The target was a bacteriophage tail tube protein.

Target sequence: MSQVTGRAWIRVDGQELRTLPGATLDPGGVTRKAVTGGGKVHGFQEEDRAPELDCKIARTKDLDIKWLGGLTNATVMFEEDIGEKHLLREAFTMETKLSQDGSVDLKMSAISCDKV

Starting minibinder sequence: SAELEAQLKRFQRRIMRDLPQFVKMKREARQGKLSGAELQAMKQLKQKARRQIQQQKRLVEAINAAN

Structure prediction before any mutation:
Amino acid sequence: MSQVTGRAWIRVDGQELRTLPGATLDPGGVTRKAVTGGGKVHGFQEEDRAPELDCKIARTKDLDIKWLGGLTNATVMFEEDIGEKHLLREAFTMETKLSQDGSVDLKMSAISCDKV
Amino acid sequence: SAELEAQLKRFQRRIMRDLPQFVKMKREARQGKLSGAELQAMKQLKQKARRQIQQQKRLVEAINAAN
Repeated sequence: MSQVTGRAWIRVDGQELRTLPGATLDPGGVTRKAVTGGGKVHGFQEEDRAPELDCKIARTKDLDIKWLGGLTNATVMFEEDIGEKHLLREAFTMETKLSQDGSVDLKMSAISCDKV
Repeated sequence: SAELEAQLKRFQRRIMRDLPQFVKMKREARQGKLSGAELQAMKQLKQKARRQIQQQKRLVEAINAAN
């Protein structure tokens, strides 16, 4: 499994956003897939993936959903449940989904994601 | 508008096509596998991704302004 569970802290334009618990991160990087045929493994193919963050933000009167949809150049610190930390640089929003239960689903990617 | 939202999805797809290529080149650069020309191409790809991200932001702002 490439995804890890944890919590994200998002900083952008001097503001800090805290996500609800249960955020997930795919830190990206290389995956090797077997190249197969005729019942044999003929070799491996490397696949590189961009980082992807999925998290939820509680909706309050102060939360600007339109602004969330336009985030760029954010910094994300993601801490896994096991304590490992990842830093996403130049993070940007890919998708926002507004739920009737008062939460916002936020999907982000980034130019880079590194362990720290 | 439907036109702006379609443009937004197209730019999102372009970003998610280009970022894995940049990730690959960055990894190869760390391994010392890239020539000077390839390092320059990697820089250009990064800047392309940044421009696409900014265009995505502008489209979101335009959609919000229309509402």

All structures and outcomes described here were computed rather than measured, and real binding may differ from these predictions.

The first round tested Leu19Met+Arg27Tyr+Gln56Asn, which, per the model, probably impaired recognition of the target severely. In the starting binder, Leu19 of helix 1 lay against the target's hydrophobic Ala50, Phe92 and Ile111, while Arg27 rested on target Val30 and formed salt bridges with Glu46 and Asp48. Gln56, on binder helix 2, hydrogen-bonded to the backbone of target Thr93. The variant could not be placed reliably on the target, and because hydrophobic packing, charge pairing and hydrogen bonding were altered together, no single mutation could be blamed. The starting design remained the current lead.

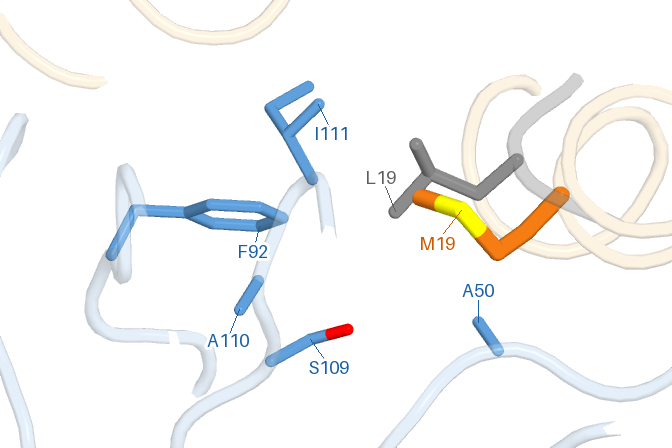
Leu19Met, with the variant overlaid on the earlier pose, showing the old side chain in gray, the new one in orange and target residues including Ala50, Phe92 and Ile111 in blue. These views use one predicted model apiece and draw its polar contacts as dashes; the text follows the consensus of the predictions, so the two can differ.

In round two, variant Gln56Leu showed a large loss in predicted affinity. The hydrogen bond to the backbone of target Thr93 disappeared, and the leucine only grazed target Phe92. A new contact between binder Val23 and target Ala50 did not compensate. Leucine is close to glutamine in size but has no amide, which suggested that this part of the target strand needed a polar partner. The mutation was discarded.

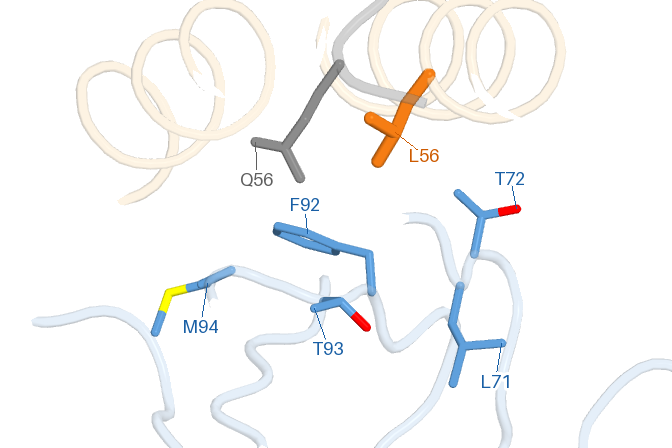
Gln56Leu beside target Thr72, Phe92, Thr93 and Met94.

With Phe11His, in round three, predicted binding went up. Neither residue made a lasting contact with the target from this helix 1 position, although binder Met16 gained packing against target Ser109. Replacing an uninvolved hydrophobic ring with a more polar one may have helped indirectly, but the contacts did not establish a cause. This variant became the current lead.

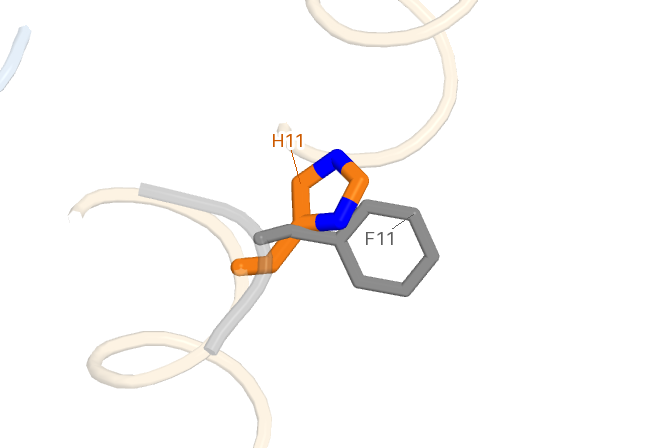
Phe11His, with no target residue near enough to be drawn.

Round four introduced Lys26Gln, which the model indicated probably impaired recognition. Binder Lys26, on helix 1, had brushed target Ser112 and Asp114, whereas the glutamine brushed Ile111 and Ser112. Elsewhere, binder Pro20 came to rest on target Asp48. Charges attract even without close packing, so removing a positive charge near the aspartate may have contributed, though such faint contacts were weak evidence. Lys26 was retained.

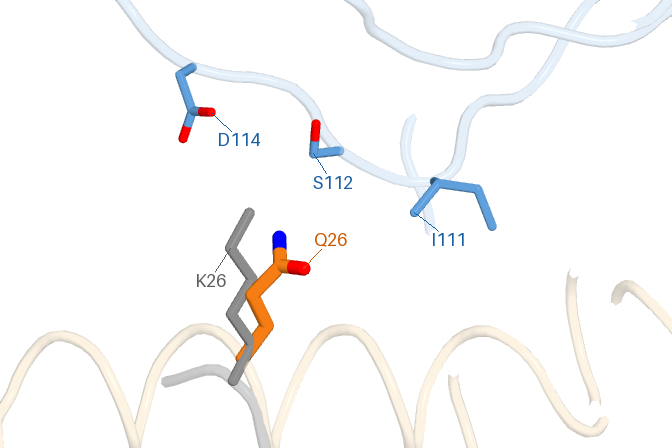
Lys26Gln near target Ile111, Ser112 and Asp114.

Variant Gln7Glu, assessed in round five, gave essentially no change in computed affinity. Position 7 lay early in binder helix 1 and engaged the target neither before nor after the mutation, so the added negative charge apparently had little to attract or repel there. The current lead was unchanged.

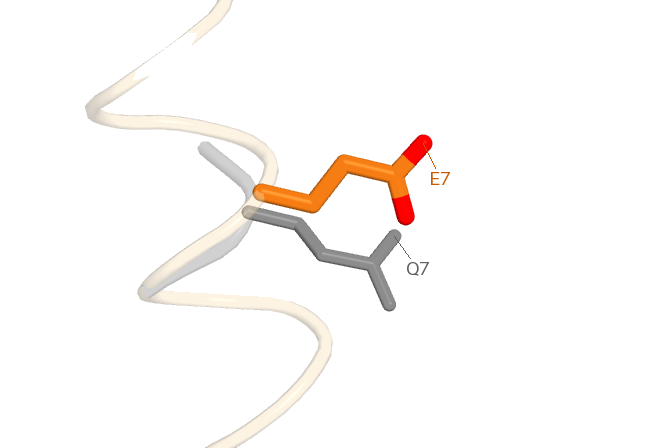
Gln7Glu, with no target residue within drawing distance.

Round six combined Gln7Glu+Pro20Thr+Gln54Met, and modelled binding rose. On binder helix 1, Pro20 had only skimmed target Asp48 and Ala50, whereas Thr20 packed against Asp48. On helix 2, Met54 turned a glancing contact with target Thr72 into closer packing. The gain came despite binder Phe22 losing its packing on target Ile111, and binder Val60 loosening from target Gly69 and Gly70.

Since Gln7Glu had been neutral alone, the other mutations were the likelier contributors. Proline lacks the backbone amide hydrogen that supports a helix, and methionine offers a flexible nonpolar surface to a threonine methyl group, but the round did not separate these possibilities. All three mutations were carried forward in the new current lead.

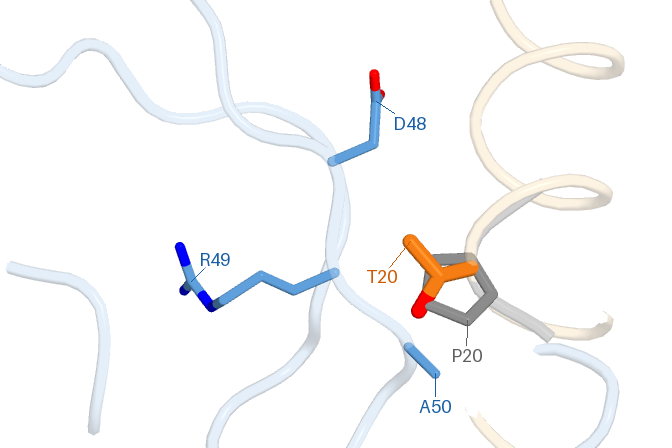
Pro20Thr beside target Asp48, Arg49 and Ala50.

Round seven applied Lys26Gln to this new background, where, according to the model, it probably impaired recognition greatly. The binder's lysine had made only marginal contact with target Ile111 and Ser112, yet the variant had no dependable binding orientation. The direction agreed with round four and suggested that the lysine mattered more than its contacts implied, although those contacts did not explain the size of the loss. The mutation was again set aside.

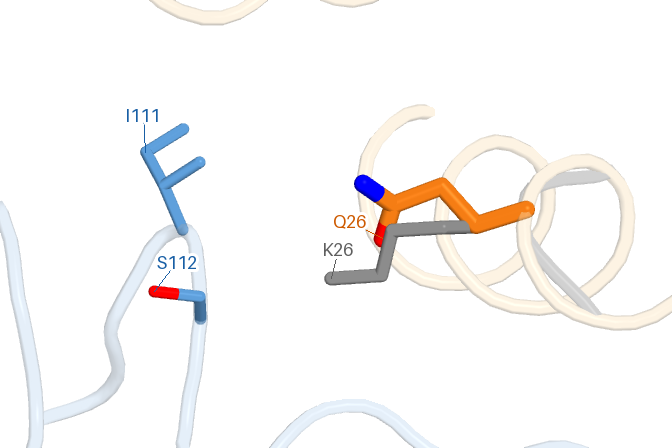
Lys26Gln, with the variant superimposed on the earlier pose, near target Ile111 and Ser112.

In round eight, variant Gln31Glu left the expected affinity about the same. Neither side chain held a contact with the target from this position on binder helix 1. As at position 7, exchanging an amide for an acid away from the interface appeared to be tolerated. It was not adopted.

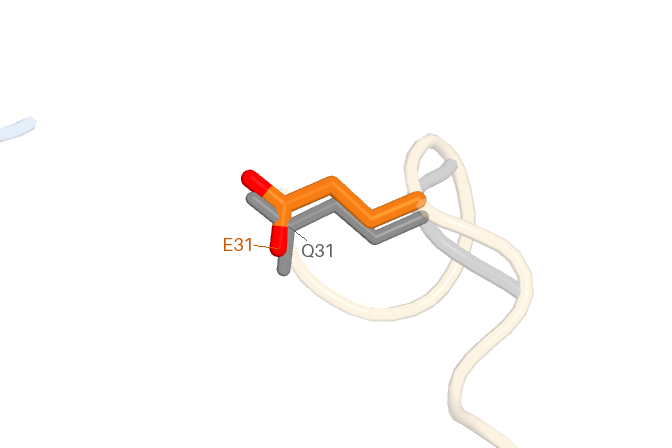
Gln31Glu, with no target residue close enough to appear.

With Lys26Val+Ile53Val+Val60Leu, in round nine, predicted binding fell sharply. Ile53, on binder helix 2, had nestled against target Thr72, Phe92 and Ile111. Binder Lys26 had lightly touched target Ile111 and Ser112, as binder Val60 had target Gly69 and Gly70. The model could not settle on a placement for the variant. Shortening isoleucine to valine may have left the hydrophobic patch underfilled, but replacing Lys26 had already been costly alone, and the effect of the larger Leu60 was unknown. None of these mutations was kept.

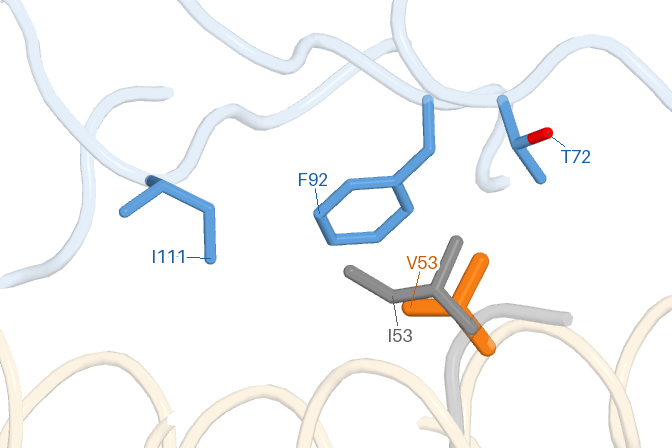
Ile53Val with target Thr72, Phe92 and Ile111.

Round ten tested Arg30His+Gln56Leu+Lys57Ile, which, per the model, probably weakened recognition by a wide margin. Binder position 30, on helix 1, stayed clear of the target. On helix 2, Leu56 now packed against target Phe92 but again lacked the hydrogen bond to Thr93, while Ile57 kept the lysine's contact with target Thr72 and added Gly70. Meanwhile, binder Ile53 and Met54 lost their packing on Thr72. Read alongside round two, this suggested that extra nonpolar contact could not replace the glutamine's hydrogen bond, although the other mutations may have added to the loss. The current lead stood.

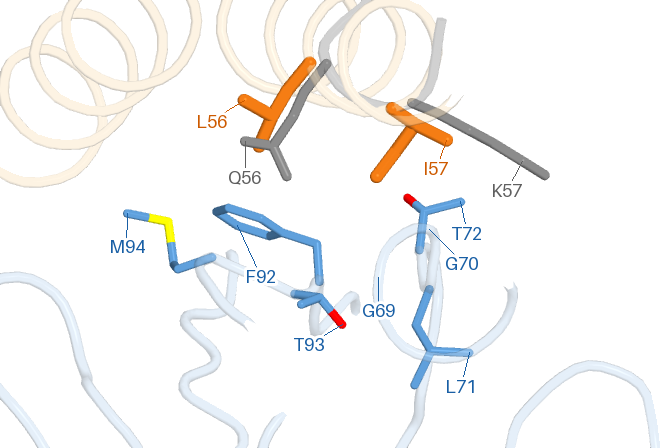
Lys57Ile and Gln56Leu near target Gly70, Thr72, Phe92 and Thr93.

Variant Arg50Asp, evaluated in round eleven, suffered a large loss in computed affinity. Arg50, on binder helix 2, had formed a salt bridge with target Glu90. The aspartate made no stable contact, and the binder shifted on the target. A long, positive side chain had given way to a short, negative one, which probably both removed an anchor and introduced repulsion. As a single mutation, this gave direct support for charge pairing at this site, and Arg50 was retained.

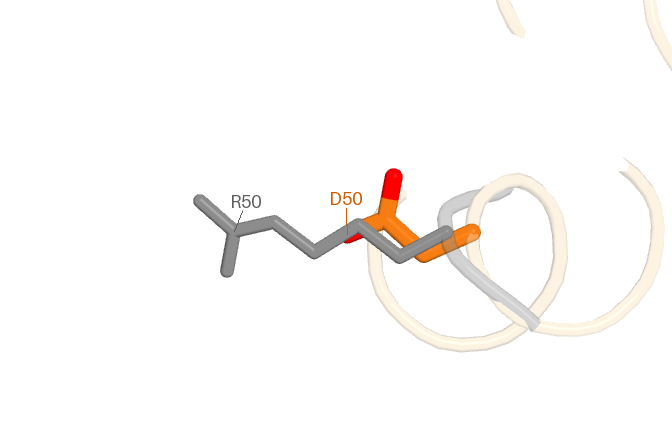
Arg50Asp, with the earlier binder overlaid on the new pose and no target residue near enough to be drawn.

In round twelve, with Arg17Lys+Val23Ser+Met54Arg, modelled binding stayed roughly where it was. On binder helix 1, position 17 remained out of contact, and Ser23 skimmed target Gly29, Asp48 and Arg49 much as valine had, though it no longer reached Ala50. On helix 2, Arg54 gave up the methionine's packing on target Thr72. Unless the mutations offset one another, that contact was dispensable, a reason for caution in crediting Met54 for round six. The variant was not taken forward.

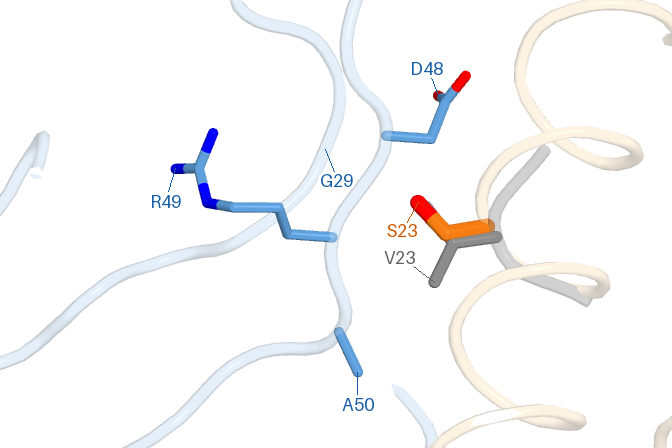
Val23Ser beside target Gly29, Asp48, Arg49 and Ala50.

Round thirteen brought Leu19Ala+Arg50Gln+Ile53Leu, which the model suggested probably impaired recognition severely. In the current lead, binder Leu19 and Ile53 converged from separate helices on target Phe92 and Ile111, while binder Arg50 paired with target Glu90. No trustworthy complex emerged for the variant. Alanine removed most of a hydrophobic side chain, glutamine removed a charge, and leucine altered the branching at position 53. Any of these could have contributed, and all were discarded.

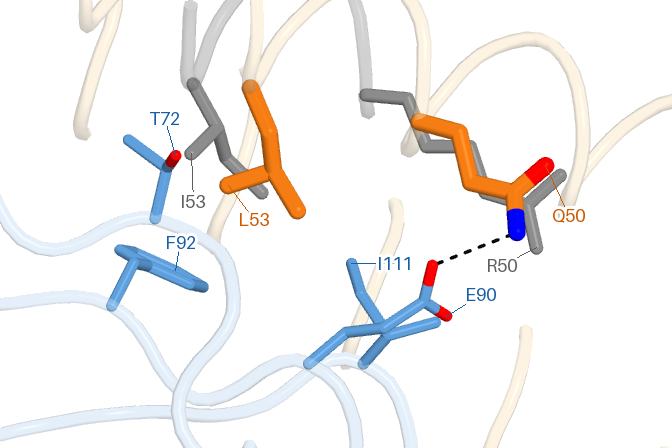
Ile53Leu and Arg50Gln with target Thr72, Glu90, Phe92 and Ile111.

In round fourteen, variant Ala49Leu produced a gain in predicted affinity. Ala49, on binder helix 2, had just reached target Ile111, whereas the leucine had no persistent target contact. The new interactions arose elsewhere: binder Lys26 hydrogen-bonded to the backbone of target Ile111, and binder Lys57 packed against target Gly70. The larger side chain may have adjusted how the binder's helices sat together, positioning other residues more favorably. Leu49 was incorporated into the current lead.

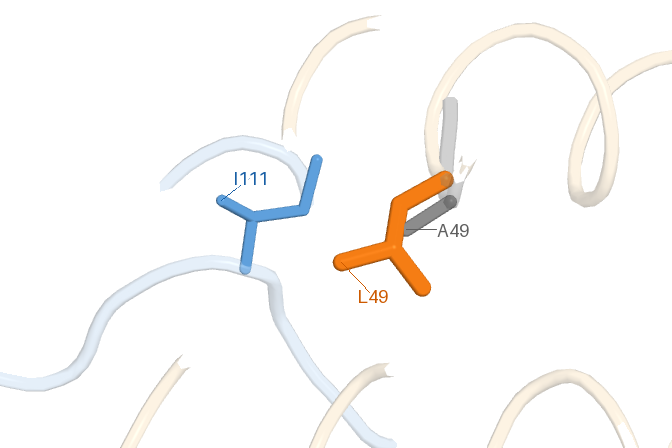
Ala49Leu near target Ile111.

With Gln12Ala+Lys24Leu+Arg27His, in round fifteen, expected binding went down. All three mutations lay on binder helix 1. Gln12 had packed against target Met94 and hydrogen-bonded to its backbone, whereas alanine scarcely reached it. Leu24 preserved the contact with target Asp48. His27 still lay against target Val30 but lost the salt bridges to Glu46 and Asp48, and binder Val23 gained packing on target Gly29. Since much of the packing survived, the missing polar interactions were a plausible cause, although their shares could not be separated. The current lead was kept.

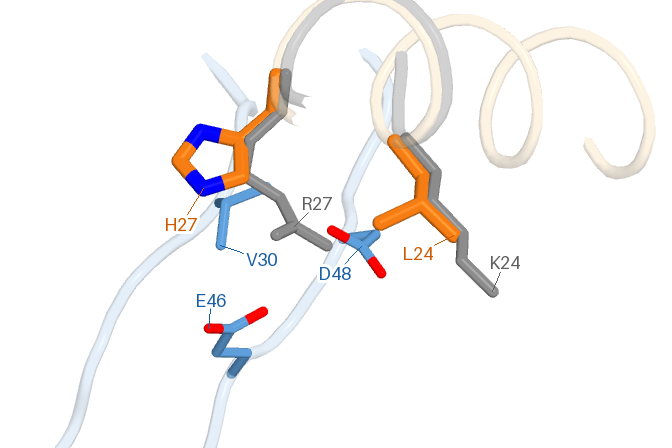
Arg27His and Lys24Leu beside target Val30, Glu46 and Asp48.

Round sixteen tested Leu19Trp+Thr20Tyr+Gln56Tyr, which, per the model, probably caused a major loss of recognition. Binder Leu19 had fitted against target Ala50, Phe92 and Ile111, binder Thr20 against target Asp48, and binder Gln56 had bonded to the backbone of target Thr93. The variant could not be positioned with confidence. Its bulky aromatic rings may have crowded the interface, although replacing Gln56 had also been damaging without added bulk. These mutations were not adopted.

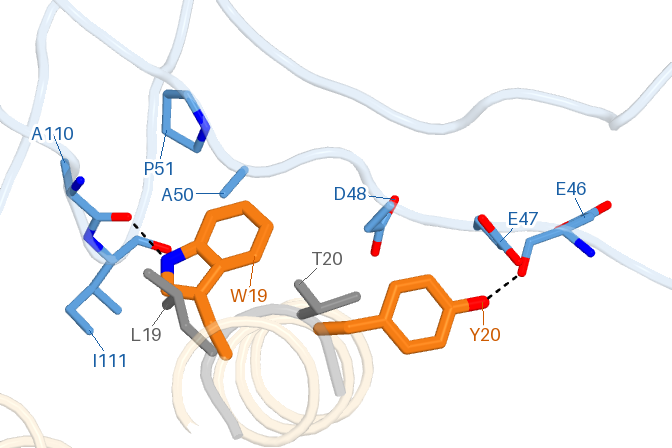
Leu19Trp and Thr20Tyr with target residues including Glu46, Asp48, Ala50 and Ile111.

The best design overall was the one from round fourteen, carrying Gln7Glu+Phe11His+Pro20Thr+Ala49Leu+Gln54Met. It was predicted to bind far better than the starting design, and its interface was modelled with confidence.

Final sequence: SAELEAELKRHQRRIMRDLTQFVKMKREARQGKLSGAELQAMKQLKQKLRRQIMQQKRLVEAINAAN

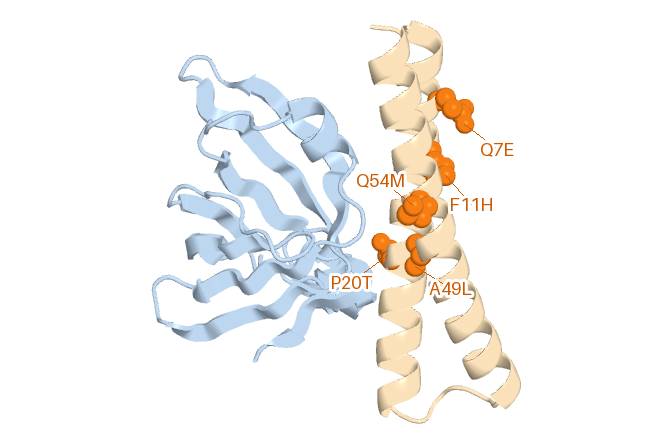
The whole final complex, with the target in pale blue, the binder in pale orange and the side chains that differ from the start as orange spheres.

Taken together, the predictions favored a hydrophobic center surrounded by specific polar interactions. Binder Leu19 and Ile53 covered target Phe92 and Ile111, supported by binder Ile15, Phe22 and Lys46, while binder Met16 lay on target Met94 and Ser109. Medium-sized aliphatic residues, specifically the original leucine and isoleucine, appeared safest at positions 19 and 53, although alternatives were tested only in combination. Around this center, the predictions favored binder Arg50 opposite target Glu90, binder Gln56 at the backbone of target Thr93, and binder Lys26 near the backbone of target Ile111, each supported by single mutations. With less certainty, they favored binder Arg27 opposite target Glu46 and Asp48, and binder Gln12 at target Met94.

The predictions argued against removing or reversing the positive charges at binder positions 26, 27 and 50, trading hydrogen bonds to the target backbone for nonpolar contact, and reshaping the central side chains. Every predicted gain left these anchors in place and came from mutations at the edge of the interface or outside it.